Reading a minibinder's interface with a bacterial DUF4286 protein

The starting design was a 94-residue helical minibinder set against a bacterial protein of the DUF4286 family. All structures and binding outcomes described here came from computation, and none was measured in a lab.

Target sequence: MIRYEILLPLFYNDGRRIKEEKLTETDHELVAQFGATSTDAIIVKGHWIYQSTLYEDKLVRVRIDTEDTPSNLEFIRNYKEILKERFQQLDIWITAQQIEVI

Starting binder: NLLKKIDNLRARAQRYATEAVAKELDGHFKKAQVAAKNKDYTGIYTYLFNIFALLLYGVGEEKDKKQIANYQDLAVKTKAVIADAFPEIKRQAQ

A model of the two together, with the target as the first chain:
Amino acid sequence: MIRYEILLPLFYNDGRRIKEEKLTETDHELVAQFGATSTDAIIVKGHWIYQSTLYEDKLVRVRIDTEDTPSNLEFIRNYKEILKERFQQLDIWITAQQIEVI
Amino acid sequence: NLLKKIDNLRARAQRYATEAVAKELDGHFKKAQVAAKNKDYTGIYTYLFNIFALLLYGVGEEKDKKQIANYQDLAVKTKAVIADAFPEIKRQAQ
């Protein structure tokens, strides 16, 4: 099995809240595609540099454990572009890790 | 018994969230309660997830450590109610 972890921002780059419905819409779409998600009840702080400025993001981690298939990877790659537009980000951090469920 | 769990969560939010945050949550709680009465499990899921997301905004924006802990506890409890509803949500989607 493979674990995809998606880091979604809570705020736009100008500090405005991203409406909660955008997180809910994202969770609905991922549940519809993969059958289940898990979202942490904590905030992850991320740091990145753009044009020599340090930025701090407050992020929610969404976790998807699914079959390691080419079609799932293709969906995630295409979905990344949807998320970049929805959350108004230059990039959305998505990681993939092989897992074993005992 | 899902409506009772939502009622209890709403009462807990009114007690432990700030007045401003509790007011922000309350629109979604009312809709979740209506959805629960109508056995609208997709609606229950939608409005509880909105509440969960708003509580995470509270965690991210708040500076008082005790109040952060209140929002995290409410978020965990909201996620637990979503999880309790999930078997019915999955059955309804089939």
């Amino acid at each position: 099995m493979i674990r995809y972890e998606i880091l979604l921002p809570l705020f736009y780059n100008d500090g405005r809240r991203i409406k909660e419905e955008k997180l809910t819409e994202t969770d609905h779409e991922l549940v519809a595609q993969f059958g289940a998600t898990s979202t942490d009840a904590i905030i992850v702080k991320g740091h990145w540099i753009y044009q020599s400025t340090l930025y701090e993001d407050k992020l929610v981690r969404v976790r998807i454990d699914t079959e390691d298939t080419p079609s799932n990877l293709e969906f995630i790659r295409n979905y990344k572009e949807i998320l970049k537009e929805r959350f108004q980000q230059l990039d959305i951090w998505i990681t993939a890790q092989q897992i074993e469920v005992i | 018994n899902l409506l009772k769990k939502i009622d209890n969560l709403r009462a807990r939010a009114q007690r432990y969230a700030t007045e401003a945050v509790a007011k922000e949550l309350d629109g979604h709680f009312k809709k979740a309660q209506v959805a629960a009465k109508n056995k609208d499990y997709t609606g229950i899921y939608t409005y509880l997830f909105n509440i969960f997301a708003l509580l995470l905004y509270g965690v991210g924006e708040e500076k008082d450590k005790k109040q952060i802990a209140n929002y995290q506890d409410l978020a965990v409890k909201t996620k637990a109610v979503i999880a309790d509803a999930f078997p019915e949500i999955k059955r309804q989607a089939q």

The binder's third helix lay along a target helix running through E20, L23, T24, D27 and H28. It also met the target's loop from T39 to I43 and a patch around L10, F11 and V60. From either side, the binder's second helix reached target R17 and E20, and its fourth reached V31 and the backbone of T39. Each candidate was made from, and compared with, the best design so far, called the parent.

The first candidate changed T to N at position 46, and predicted affinity was lower. Both side chains hydrogen-bonded to target H28, but only threonine also packed against it, suggesting that the hydrogen bond was just part of its contribution.

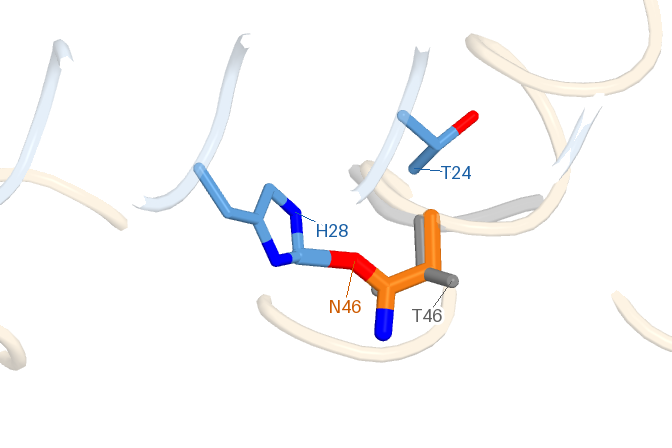
T to N at position 46 beside target T24 and H28, with the old side chain gray, the new one orange and target residues blue. Dashes in these pictures mark polar contacts in a single prediction; the discussion ignores those that don't recur across predictions.

Changing A to M at position 53 raised predicted affinity, making this the new parent. Alanine had touched target E20 and L23; methionine kept both and reached V60. Several neighbouring contacts shifted, with binder L56 giving up V60 and gaining I42. The longer nonpolar chain probably filled hydrophobic space that alanine left open.

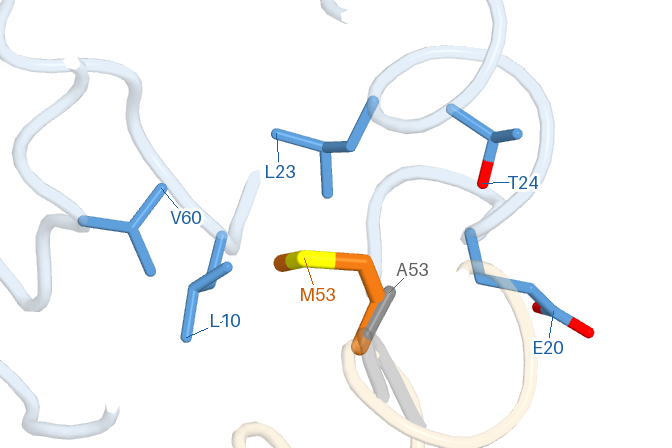
A to M at position 53 among target L10, E20, L23, T24 and V60.

Next came L to V at position 56 with Q to A at position 72, and predicted affinity fell. Valine kept target A41 but traded I42 for L10, while alanine lost glutamine's hydrogen bond to the A41 backbone. Binder M53 also lost target V60. Either shortened side chain could have loosened the fit along the loop.

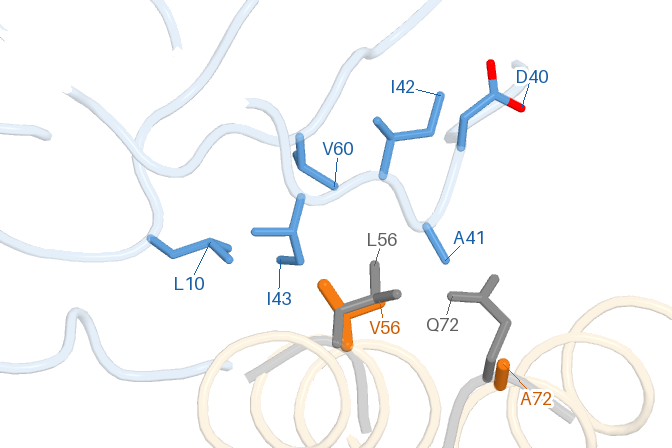
L to V at position 56 and Q to A at position 72, near target L10, V60 and D40 through I43.

With E to N at position 24, predicted affinity was about the same. The salt bridge to target R17 disappeared and asparagine found no lasting partner. That bridge seemed dispensable, perhaps because binder E61 also paired with R17.

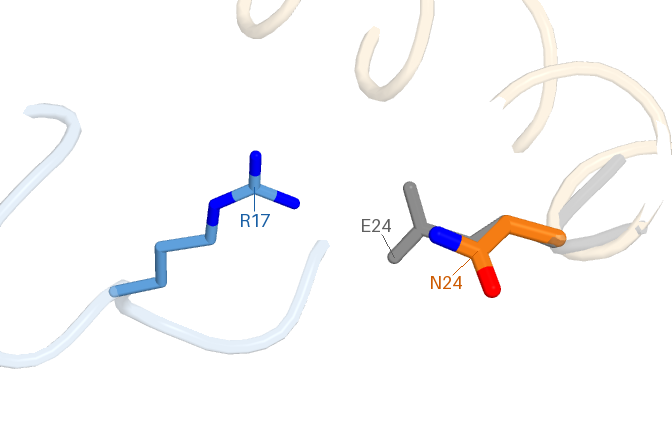
E to N at position 24 beside target R17.

The following candidate combined F to M at position 52 with Y to M at position 57. Predicted affinity was higher, and both mutations were carried forward. M52 kept target T39 but lost A41. M57 still lay against target L10, F11, R17 and E20, without tyrosine's contact with L23 or its hydrogen bonds to the L10 and I18 backbones. Nearby, binder F49 gained target T39 and binder L56 gained I43. Flexible chains may have let the helix settle more comfortably, though neither mutation could be credited alone.

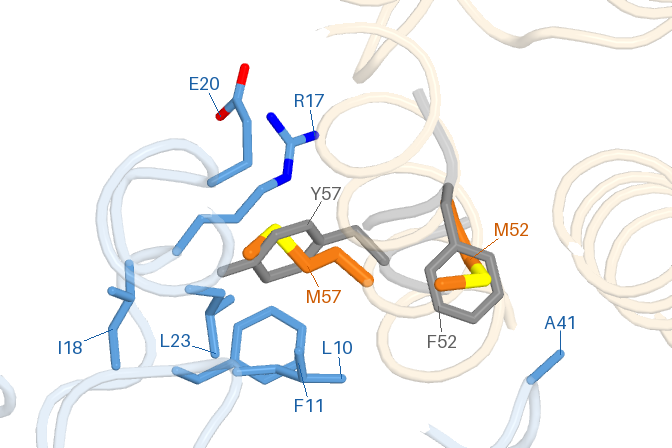
Y to M at position 57 and F to M at position 52, with target residues including L10, F11, R17 and A41.

L to F at position 54 made little difference to predicted affinity. The ring kept target E20 and added R17, but R17 lost its bonds to binder A20 and E24, so gains and losses may have cancelled.

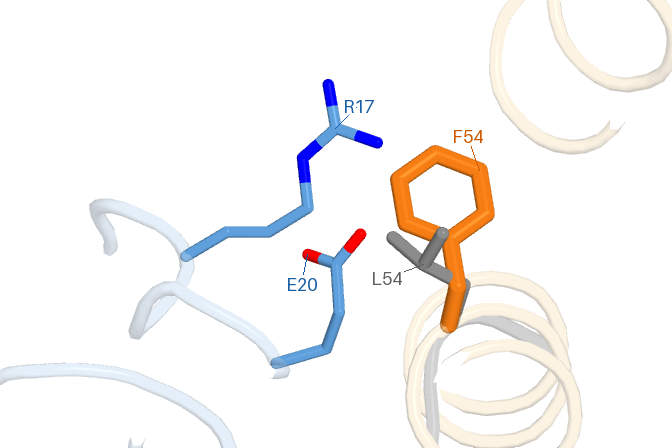
L to F at position 54 next to target R17 and E20.

Pairing A to S at position 20 with H to Y at position 28 also left predicted affinity roughly level. Serine preserved a backbone hydrogen bond to target R17. Tyrosine retained histidine's contacts with target E20 and added a hydrogen bond to E21, which may have been worth little in competition with water.

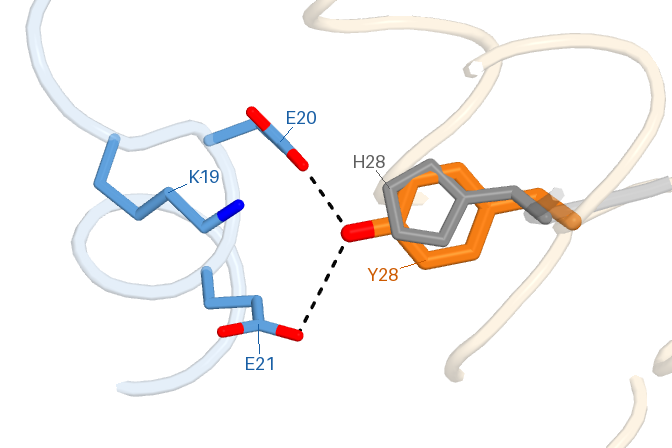
H to Y at position 28 near target K19, E20 and E21.

F to R at position 49, together with L to I at position 56, lowered predicted affinity. Arginine kept the ring's contacts with target T24, D27 and T39, adding a salt bridge to D27 and a hydrogen bond to T39. Isoleucine lost target I42. The cost of burying a charge, the altered branching at 56, or both could have outweighed the new bonds.

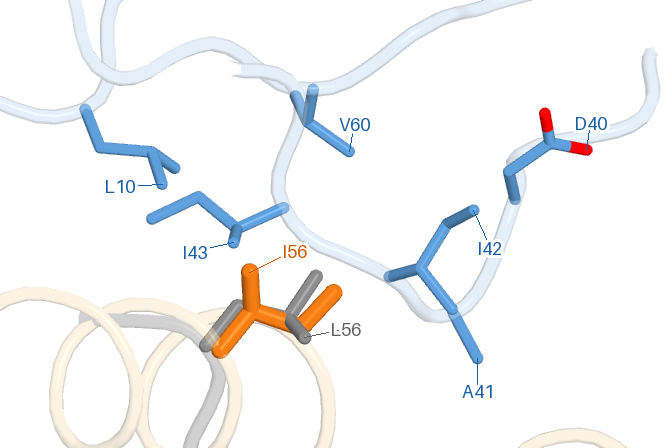
L to I at position 56 beside target L10, V60 and D40 through I43.

L to F at position 54 returned alongside E to D at position 61, and predicted affinity stayed near the parent's. Phenylalanine touched target E20, as leucine had. Aspartate no longer packed against target R17 but kept the salt bridge to it and the contact with F11, which apparently sufficed.

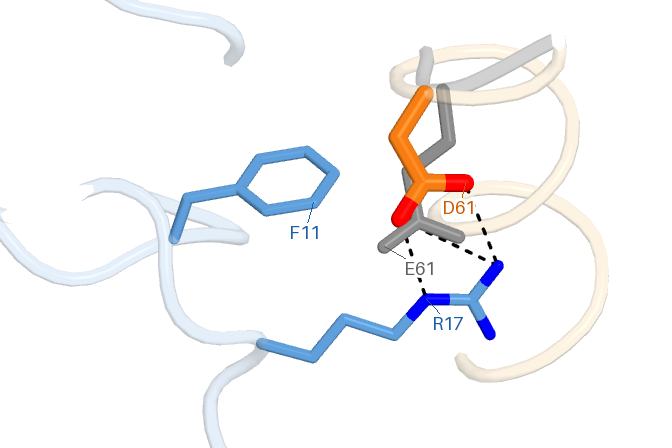
E to D at position 61 with target F11 and R17.

After T to G at position 18, predicted affinity was essentially unchanged. Neither residue in this binder loop made a lasting contact with the target.

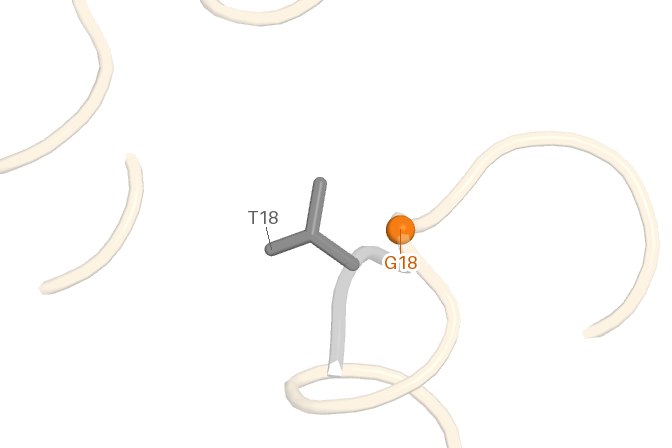
T to G at position 18, with no target residue close enough to draw.

Another candidate carried V to L at position 21 and M to R at position 53, and its predicted affinity was lower. Position 21 only grazed target R17 in either form. Arginine still reached target L23 and V60 and hydrogen-bonded to T39. Its charge beside those nonpolar residues was the likelier problem, although the mutations were not separated.

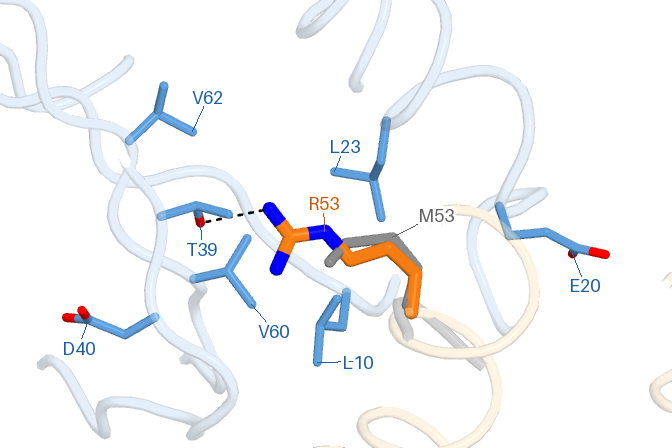
M to R at position 53 among target residues including L23, T39 and V60.

H to R at position 28 gave much the same predicted affinity. A salt bridge to target E20 replaced histidine's hydrogen bond and packing there, apparently an even exchange.

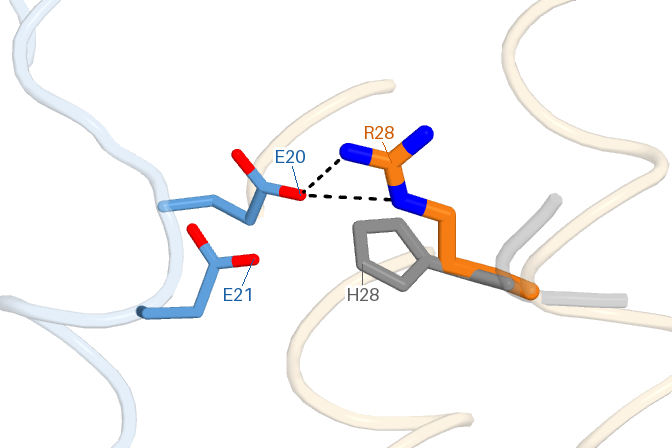
H to R at position 28 beside target E20 and E21.

For L to M at position 56, predicted affinity held steady. Methionine touched target A41, I42 and I43, just as leucine did. The earlier valine and isoleucine had both lost I42, hinting that this site suited chains without a branch next to the backbone.

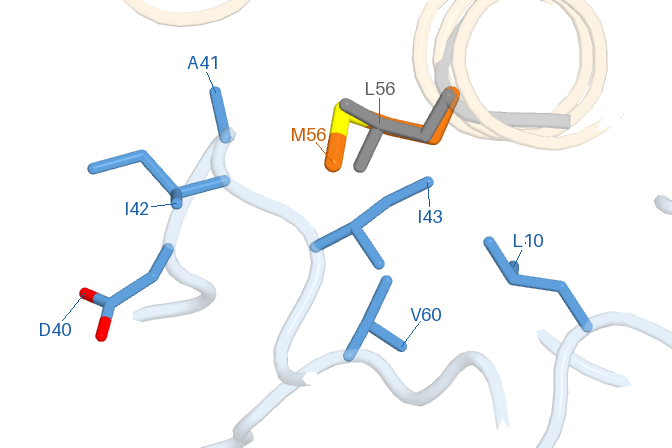
L to M at position 56 near target L10, V60 and D40 through I43.

Mutating M to Q at position 53 brought predicted affinity down. Glutamine, similar in length but polar, kept target L23 and lost V60. Alongside the alanine and arginine results, this suggested a need for both reach and nonpolar character.

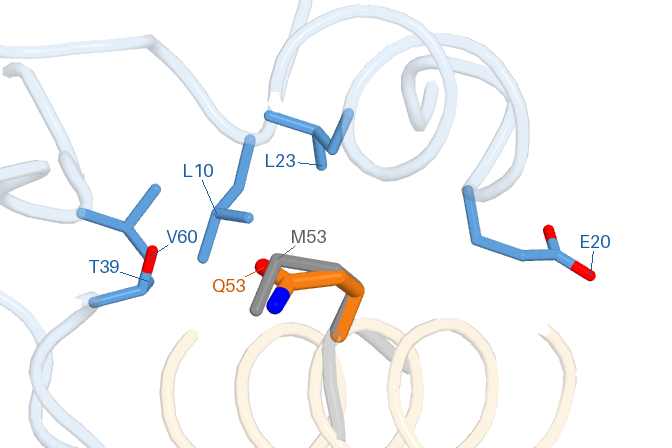
M to Q at position 53 with target L10, E20, L23, T39 and V60.

A to L at position 20 left predicted affinity about where it was. Alanine's backbone hydrogen bond to target R17 gave way to a glancing contact. That bond had vanished in other neutral candidates too, so it probably mattered little.

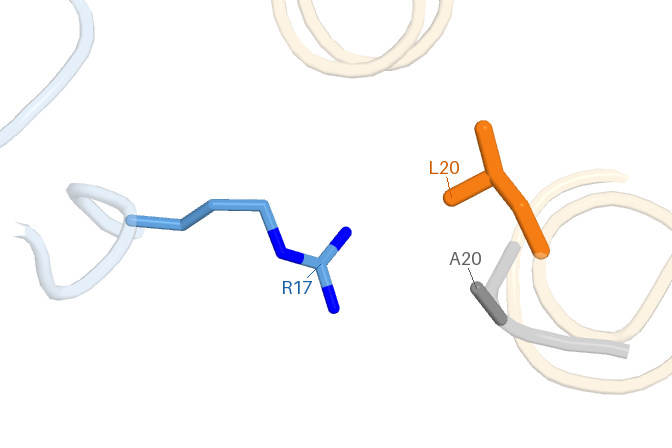
A to L at position 20 near target R17, with the old binder laid onto the new pose.

G to A at position 60 came with P to A at position 87. Predicted affinity rose, and both were kept. Glycine's backbone hydrogen bond to target K58 was replaced by alanine packing against F11 and K58. Position 87 had no persistent target contact before or after, though neighbouring binder F86 gained target V31. Alanine generally suits helices better than glycine or proline, so steadier helices, added packing or both could explain the result.

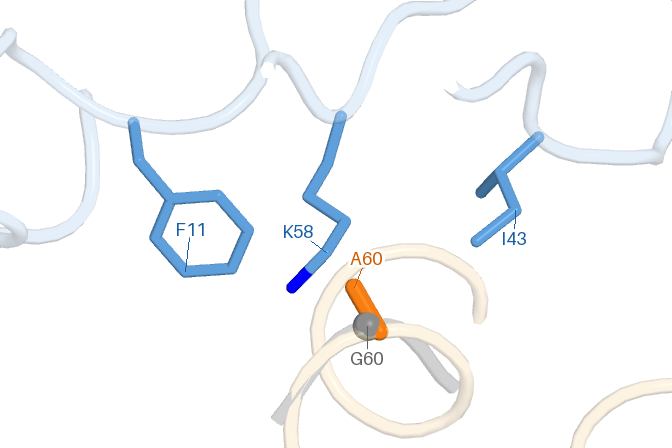
G to A at position 60 beside target F11, I43 and K58.

That candidate was the best overall, with a confidently modelled interface and far higher predicted affinity than the start. It carried methionine at positions 52, 53 and 57 and alanine at 60 and 87.

Final binder: NLLKKIDNLRARAQRYATEAVAKELDGHFKKAQVAAKNKDYTGIYTYLFNIMMLLLMGVAEEKDKKQIANYQDLAVKTKAVIADAFAEIKRQAQ

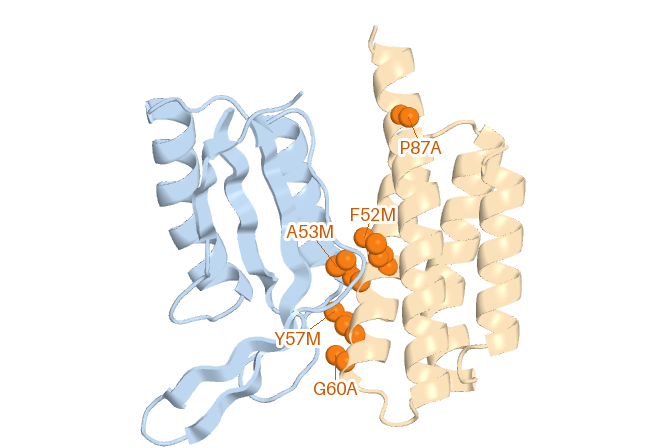
The whole final complex, with the target pale blue, the binder pale orange and side chains that differ from the start as orange spheres.

For this target, the predictions favor a largely nonpolar face on the binder's third helix. The clearest preference is a long hydrophobic side chain at 53, reaching target L23 and V60. Leucine or methionine suits 56, against target A41 through I43, and threonine is preferred to asparagine at 46, against target H28. With less certainty, because the mutations came in pairs, they favor methionines at 52 and 57, alanines at 60 and 87, and keeping F49 and Q72.

The binder's polar positions 24, 28 and 61, facing target R17 and E20, tolerated the substitutions tried with no predicted gain. The predictions argue against small, polar or charged residues at 53 and, more tentatively, against arginine at 49 or valine and isoleucine at 56. On the central helix, they favor well-fitted nonpolar packing over added hydrogen bonds and salt bridges.